The target is ribosomal RNA large subunit methyltransferase H from Prochlorococcus.

Target sequence: MINISHYKIIAVGKIKKLWIQEGIEMYRKRLPGLEIVEIKEKNKRKEEHTIKEIIGKNETLVTLNENGQSFTSTQLATKLLNSYNQKIFFVIGGASGLSPSINNSASWQLSLSPLTFPHEIARLLLIEQLYRAKNITQGGPYHKG

Starting antibody Fv, heavy (HC) and light (LC) chains, each numbered sequentially: VH: EVQLQQSGPVLVKPGASVKISCKASGYTFTGWAMHWVRQSNGKSLEWIGRIVPGTGTTSYKHNFKDKASLTVDKSSSTAYMELHSLTSEDSAVYYCARESDGYWGQGTTLTVSS VL: QAVVTQESALTTSPGETVTLTCRSSTGIETLRYYANWVQEKPDHLFTGLIAGTSFRYPGVPARFSGSLIGDKAALTITGAQTEDEAIYFCALNYNNQLVFGGGTKLTVL

A model of the two together, with the target as the first chain:
């Protein structure tokens, strides 16, 4: 099964829309141990520095990027089960996206869709997909094939 | 379908170096770590190390840090393991495996003999 | 220095349920989350069966299941078949490394 307590989301910017905050909180309550770190939106250089200070060395970095690797929900669950580092840092950029330097440092890049989403929606979607992956690996009823 | 095709068997003398290849197909090569494992006489398995193809980052079991060097060629979707300063104790079957246990190569037999 | 311990050999018969176990010096959290099961058939044919202690890989027959039983990770074969005769390795993901057990030779008579 997936150990959610070893996952951290680093997100640039605040969630301003109440309905998105409520959606995120609904899934967070079902993902005990998931840590979400918001950092202030600044220029990409300052954001990169802050992100690198949080991640440290030898951790699995996954950036969200529309041009990243696409997965089915089952493939994503399998990918997460096979993580050799046990800790995974998911990074979501702000309105201007992530710097090329951060993306090139990623162990792998995750595409939720070839479509472009606002960062607030991308955060909600990521959290929902983590909950779905947990359920897939535990045989829960949430994922219906 | 996912396939890992390894290079053929190798016979070398003590002190030599050898490079074993593992060509991947049927998946996005840079999206998955590649592990290397050996099976000595009998049934025991030893983890040698792993490489993250996207960054080239490697990790090794301590006793293999000076024995093995892991690399990738992203353009050919091929992982490599170079083994150095070979002795008869290094005779084994060597495997590549995607993400440790899902998909395995067919094995490469290494024989180190005088 | 993790040590992973498995039965060296087990014998079962077609149609029987058999359980292989995996014990570790690393404590129960490693066994709860990070046990993997790999099957070795003749001609060095390795296939992953179970990841994350209980997740069966797609395409693996439903008779294979993984669980935590007491202080051990377990691979259960419900209704063993003659083609299940193989060596089964437990592998633990611990401290960014894989640690293999000695393997269990399963004989189906």
């Amino acid at each position: 099964m997936i150990n959610i307590s070893h996952y951290k989301i680093i997100a640039v910017g605040k969630i301003k829309k109440l309905w998105i905050q409520e959606g995120i909180e609904m899934y967070r309550k079902r993902l005990p141990g998931l840590e979400i770190v918001e950092i202030k939106e600044k220029n990409k250089r300052k954001e990169e520095h802050t992100i690198k200070e949080i991640i440290g060395k030898n951790e699995t970095l996954v950036t969200l990027n529309e041009n990243g690797q696409s997965f089915t929900s089952t493939q994503l669950a399998t990918k997460l089960l096979n993580s050799y580092n046990q800790k995974i840092f998911f990074v979501i950029g702000g309105a201007s996206g992530l710097s090329p330097s951060i993306n090139n440092s990623a162990s792998w890049q995750l595409s939720l869709s070839p479509l472009t989403f606002p960062h607030e929606i991308a955060r909600l979607l990521l959290i929902e997909q983590l909950y779905r992956a947990k359920n897939i690996t535990q045989g829960g009823p949430y994922h219906k094939g | 379908e996912v396939q890992l095709q390894q290079s053929g068997p190798v016979l070398v003398k003590p002190g030599a170096s050898v490079k074993i290849s593992c060509k991947a197909s049927g998946y996005t090569f840079t999206g998955w770590a590649m592990h290397w494992v050996r099976q000595s006489n009998g049934k025991s398995l030893e983890w040698i190390g792993r490489i993250v193809p996207g960054t080239g980052t490697t990790s090794y079991k301590h006793n293999f840090k000076d024995k093995a060097s892991l690399t990738v060629d992203k353009s050919s979707s091929t992982a490599y393991m170079e083994l150095h300063s070979l002795t008869s104790e290094d005779s084994a079957v060597y495997y590549c495996a995607r993400e440790s246990d899902g998909y395995w190569g067919q094995g490469t037999t290494l024989t180190v003999s005088s | 220095q993790a040590v992973v311990t498995q039965e060296s050999a087990l014998t079962t018969s077609p149609g029987e349920t058999v359980t292989l176990t995996c014990r570790s010096s690393t404590g129960i959290e490693t066994l709860r989350y990070y046990a993997n099961w790999v099957q070795e058939k003749p001609d060095h044919l390795f296939t992953g069966l179970i990841a994350g202690t209980s997740f069966r890989y797609p395409g693996v027959p439903a008779r294979f299941s993984g669980s935590l039983i007491g202080d051990k990770a377990a691979l259960t074969i419900t209704g063993a078949q003659t083609e299940d005769e193989a060596i089964y390795f437990c592998a633990l993901n611990y401290n960014n490394q894989l640690v293999f057990g000695g393997g269990t030779k399963l004989t189906v008579l």

Every structure and binding outcome here is a prediction, and none has been measured.

Round 1 makes the swaps HC G54→N + LC N93→P. HC G54 (CDR-H2) has no stable contact, while LC N93 (CDR-L3) hydrogen-bonds to target Q86 through its backbone. The variant is a much better predicted binder and becomes the parent. HC N54 hydrogen-bonds to the backbone of target A106, and LC P93 rests against target Y84 and N85. Either the added bond or the rigid ring could be responsible.

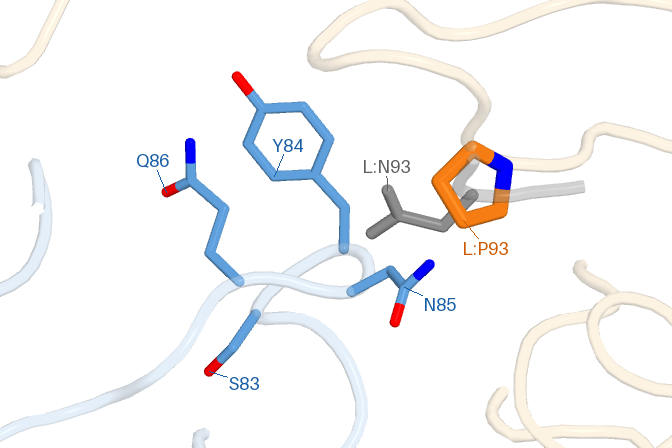
LC N93→P beside target Y84, N85 and Q86, with the old side chain gray, the new one orange and target residues blue. Throughout, dashed lines are the polar contacts of just the one model drawn; the text follows the consensus of the predictions, so the two can differ.

Round 2 tests HC T30→D + HC V52→P + LC Y34→N. HC T30 (CDR-H1) grazes target S107 and W108, HC V52 (CDR-H2) contacts target S107, and LC Y34 (CDR-L1) meets target N85. A much poorer predicted binder results, so the parent stays. HC P52 only brushes S107, HC D30 grazes target Q69, and LC N34 still reaches N85. Proline may distort CDR-H2, though the contacts change little.

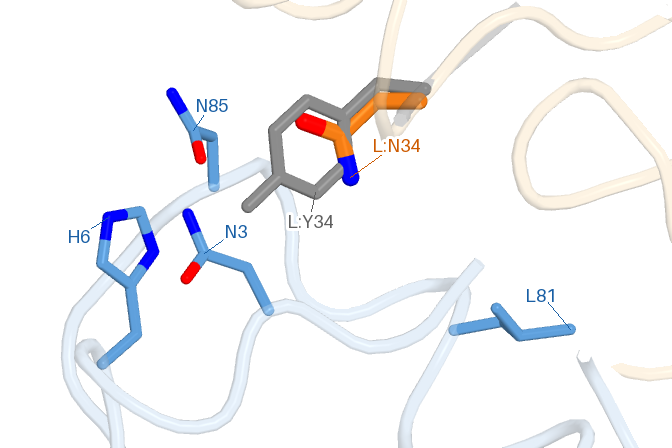
LC Y34→N near target N3, H6 and N85.

Round 3 combines HC S100→Y + LC Y33→W + LC G52→T. HC S100 (CDR-H3) touches target K79, LC Y33 (CDR-L1) lies against target M1 and N3, and LC G52 (CDR-L2) forms a backbone-to-backbone hydrogen bond with M1. This is a far poorer predicted binder and is dropped. It cannot be placed reliably on the target, and since every swap adds bulk, crowding is a plausible cause.

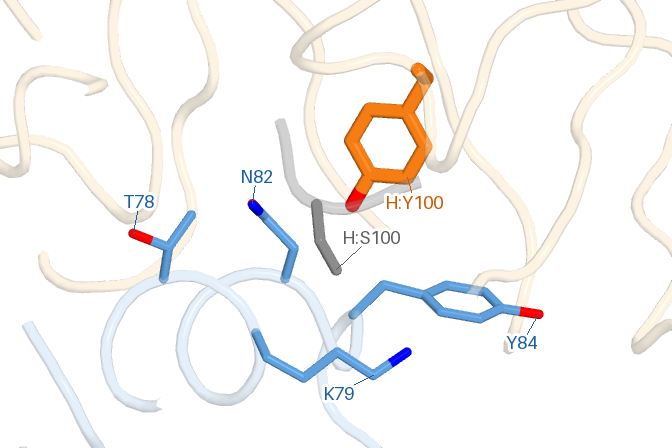
HC S100→Y, laid onto the parent's pose, near target T78, K79 and N82.

In round 4 the swaps are HC R50→Y + LC Y33→P + LC P58→L. HC R50 (CDR-H2) lies against target Y84, LC Y33 covers target M1 and N3, and LC P58 (CDR-L2) has no lasting contact. The parent is kept, as the variant is a much poorer predicted binder. Its position on the target is uncertain, perhaps because two contacting side chains are replaced at once.

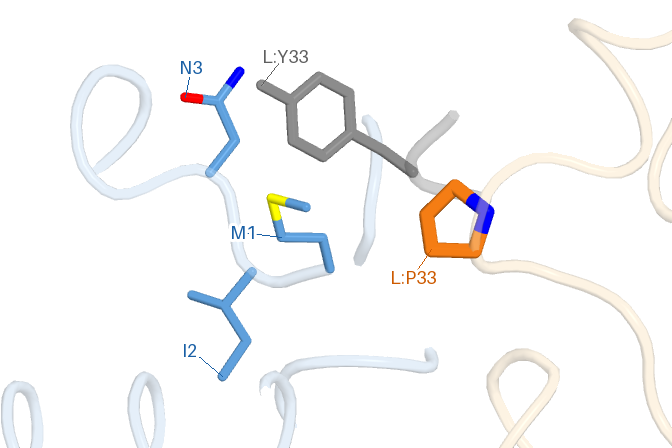
LC Y33→P beside target M1, I2 and N3.

Round 5 introduces HC N54→F + HC S100→G + LC T53→A. HC N54 bonds to the backbone of target A106, HC S100 touches target K79, and LC T53 (CDR-L2) makes no regular contact. The combination is a poorer predicted binder and is set aside. HC F54 lies against target N104 and Q109, HC G100 gains a backbone hydrogen bond to target N82, and LC A53 remains free. Phenylalanine cannot reproduce the bond to A106, which may outweigh the gain.

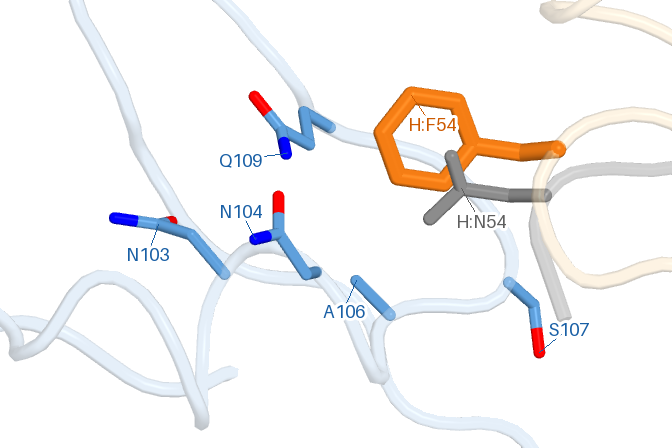
HC N54→F near target N104, A106 and Q109.

Round 6 applies HC T55→N + LC F55→Y + LC Y57→F. HC T55 (CDR-H2) touches target S105. In CDR-L2, LC F55 contacts target L81 and T137, and LC Y57 contacts target T78, all helical residues. The result is a better predicted binder and the new parent. Both rings keep their partners, while HC N55 hydrogen-bonds to the backbone of target S105 and A106, and HC N54 adds a bond to that of target N103. This network of amides on exposed backbone is the likeliest source of the gain, although no swap is tested alone.

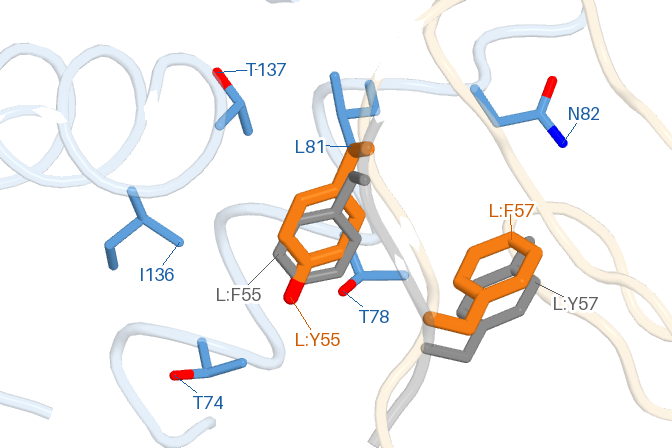
LC F55→Y + LC Y57→F near target T78, L81 and T137.

Round 7 tries HC R50→N + HC V52→N + HC S100→N, at positions touching target Y84, S107 and T78, respectively. It yields a far poorer predicted binder, which is discarded. HC N50 still meets Y84 and HC N52 adds a hydrogen bond to the S107 backbone, but HC N100 only skims target T78, L81 and S83. Burying polar amides may cost more than the new bond returns.

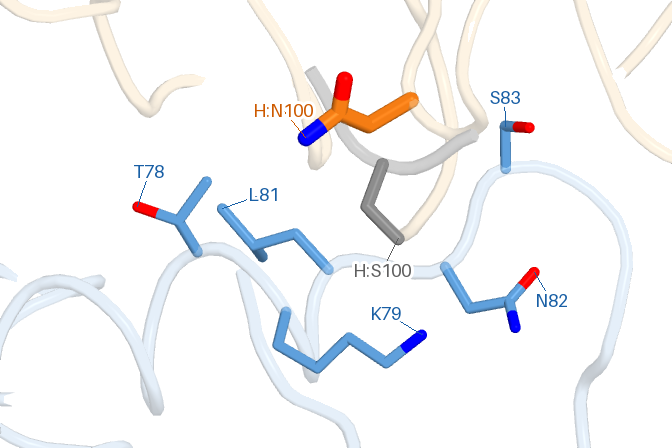
HC S100→N near target T78, L81 and S83.

Round 8 makes HC R50→Y + HC N54→W + LC Y33→F. HC R50 contacts target Y84, HC N54 bonds to the backbone of target N103 and A106, and LC Y33 covers target M1, I2 and N3. As a poorer predicted binder, the variant does not replace the parent. LC F33 retains its contacts, but HC Y50 loses Y84. HC W54 trades its bonds for contact with target Q109, and HC N55 lets go of target S105. Again an aromatic ring appears to disrupt the polar network.

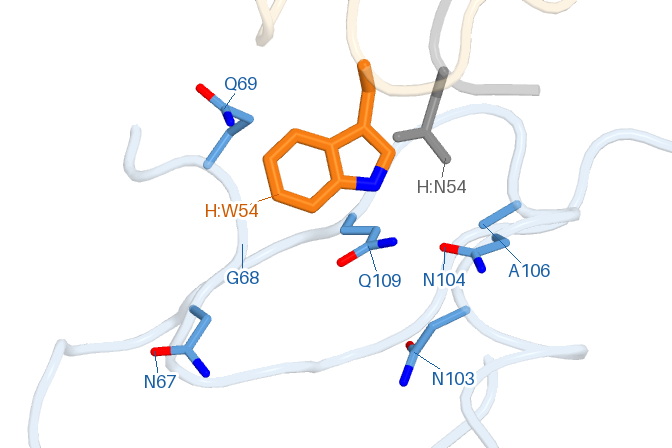
HC N54→W near target N103, A106 and Q109.

Round 9 pairs HC E99→I + LC P58→S. HC E99 (CDR-H3) lightly touches target N82 and Y84, and LC P58 grazes target T74. The variant is a much poorer predicted binder and is rejected. No dependable pose emerges, which such light contacts do not explain. The glutamate's charge near target K79, or the proline's hold on loop shape, may matter.

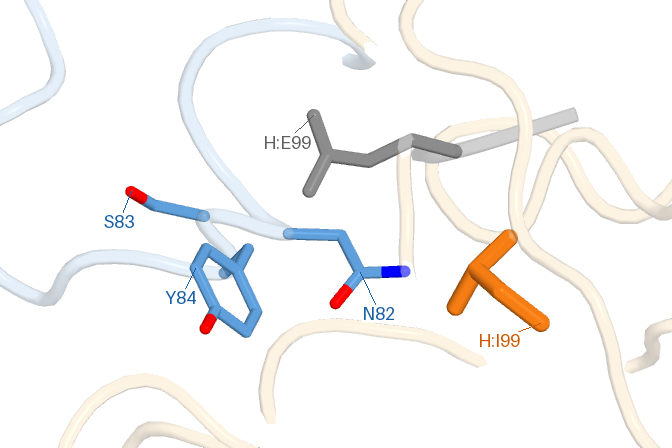
HC E99→I, laid onto the parent's pose, beside target N82, S83 and Y84.

Round 10 tests HC V52→L + LC S54→P + LC Y55→V. HC V52 contacts target S107, LC S54 (CDR-L2) brushes target M1 and T137, and LC Y55 rests on target L81 and T137. This gives a poorer predicted binder, and the parent stands. The pose shifts: HC L52 keeps S107, LC P54 grazes target I136 and G139, and LC V55 meets target T74 instead. Valine is probably too small to fill the ring's place.

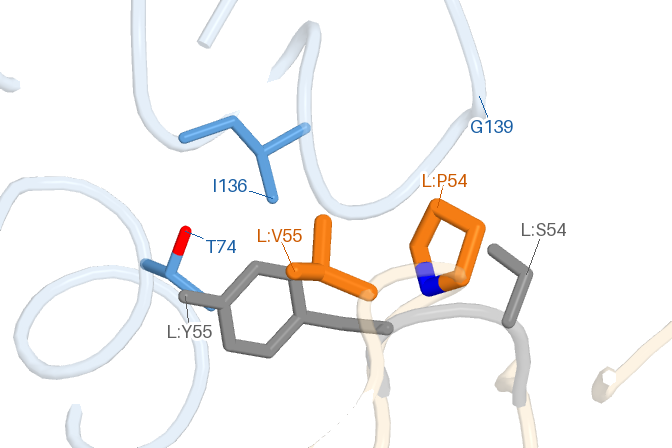
LC Y55→V + LC S54→P near target T74, I136 and G139, with the parent laid onto the new pose.

In round 11, LC N36→L + LC Y55→I changes a CDR-L1 residue with no stable contact and the ring on target L81 and T137. The outcome is a poorer predicted binder, not carried forward. LC L36 stays out of contact, LC I55 reaches only target I136, and LC Y34 loses its hydrogen bond to target H6. Hydrophobicity alone seems insufficient at LC 55, where a broad ring can span neighbouring helices.

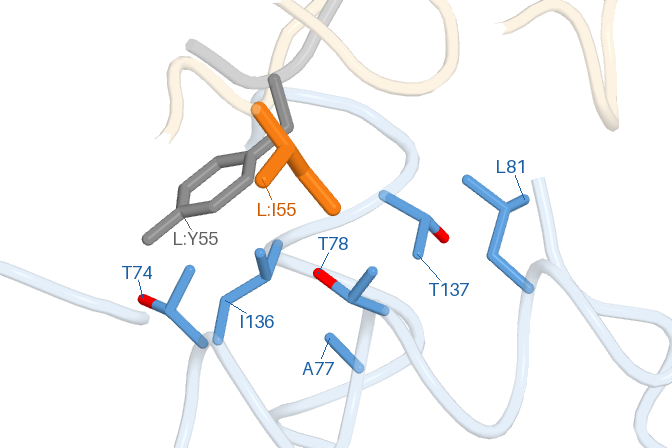
LC Y55→I near target L81, I136 and T137, with the parent laid onto the new pose.

Round 12 combines HC T28→G + HC V52→T + HC S100→G. HC T28 (CDR-H1) touches target Q69, HC V52 target S107, and HC S100 target T78. A better predicted binder emerges and takes over as parent. HC G28 and HC T52 only graze the old partners, but HC G100 forms a backbone hydrogen bond to target N82. HC W32 also gains target Q75, HC N54 bonds to target Q109, and LC Y55 extends to T78. Trimming side chains may allow closer seating. HC S100→G also appears in round 5's poorer variant, so its own contribution is unresolved.

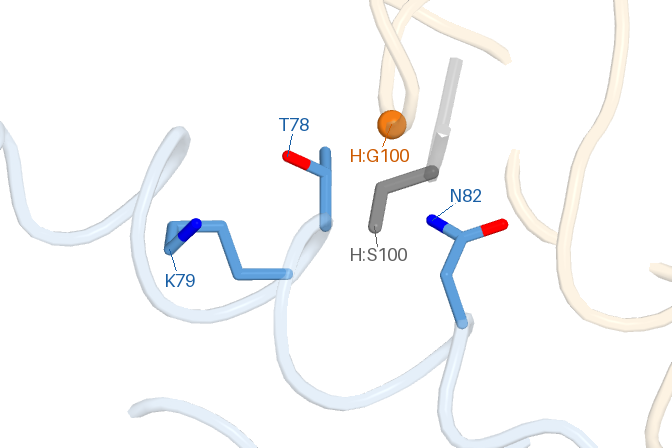
HC S100→G near target T78, K79 and N82.

Round 13 introduces LC R32→N + LC Y55→E. LC R32 (CDR-L1) brushes target M1, while LC Y55 spans target T78, L81, I136 and T137. The pair makes a far poorer predicted binder and is dropped. The complex cannot be modelled with confidence, plausibly because a charged carboxylate replaces a ring on a largely nonpolar patch.

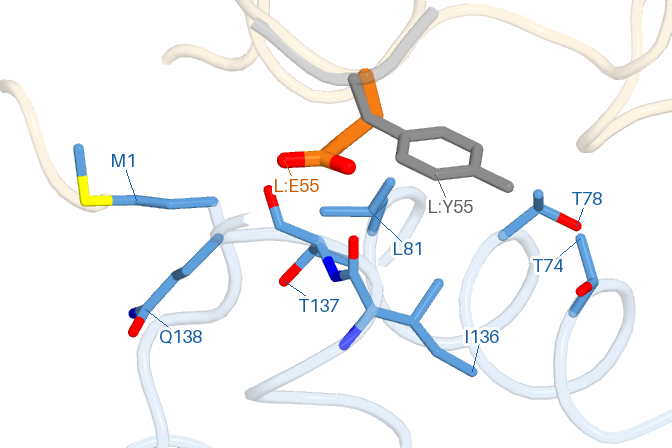
LC Y55→E, laid onto the parent's pose, near target T78, L81, I136 and T137.

Round 14 applies HC G31→H + HC N55→G. HC G31 (CDR-H1) hydrogen-bonds through its backbone to target K79, and HC N55 bonds to the backbone of target S105 and A106. The variant is a much poorer predicted binder, leaving the parent in place. HC H31 keeps the K79 bond and adds contacts with target Q69, W108 and Q109. However, HC G55 loses the amide's bonds and HC G100 loses target N82, losses that the histidine apparently cannot offset.

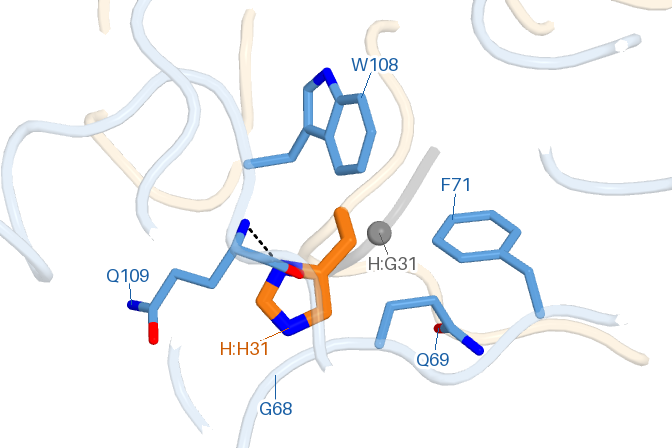
HC G31→H near target Q69, W108 and Q109.

The best design is that of round 12, a much better predicted binder than the start, and it carries the swaps of rounds 1, 6 and 12: VH: EVQLQQSGPVLVKPGASVKISCKASGYGFTGWAMHWVRQSNGKSLEWIGRITPNNGTTSYKHNFKDKASLTVDKSSSTAYMELHSLTSEDSAVYYCAREGDGYWGQGTTLTVSS VL: QAVVTQESALTTSPGETVTLTCRSSTGIETLRYYANWVQEKPDHLFTGLIAGTSYRFPGVPARFSGSLIGDKAALTITGAQTEDEAIYFCALPYNNQLVFGGGTKLTVL

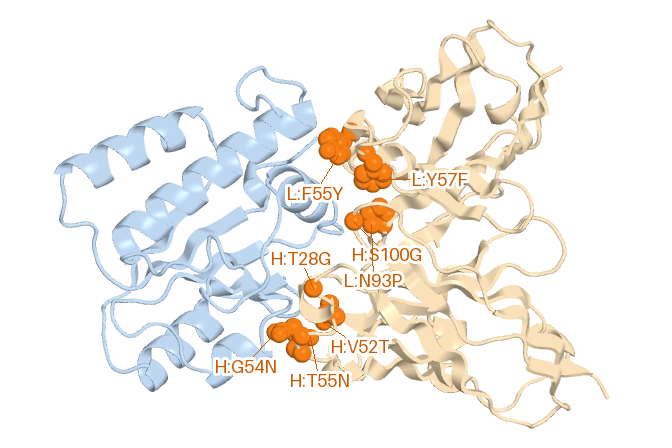
The final complex, with the target pale blue, the binder pale orange and side chains that differ from the start as orange spheres.

Against this target, the predictions favor asparagines at HC 54 and 55, bonding to the backbone of target N103, S105 and A106. They favor an aromatic ring at LC 55 across target T78, L81, I136 and T137, with LC F57 also on T78. HC R50, HC H35 and LC P93 surround target Y84, while LC Y33, Y34 and G52 hold the target's N-terminal stretch. Glycines at HC 31 and 100 offer backbone bonds to target K79 and N82, flanked by HC W32 and E99, and a compact valine or threonine suits HC 52.

The predictions disfavor aromatics at HC 54, glycine at HC 55, aliphatic or acidic residues at LC 55, larger side chains at HC 100, and replacement of HC R50, HC E99 or LC Y33. Because every round changes several residues, each of these preferences is an inference from combined swaps.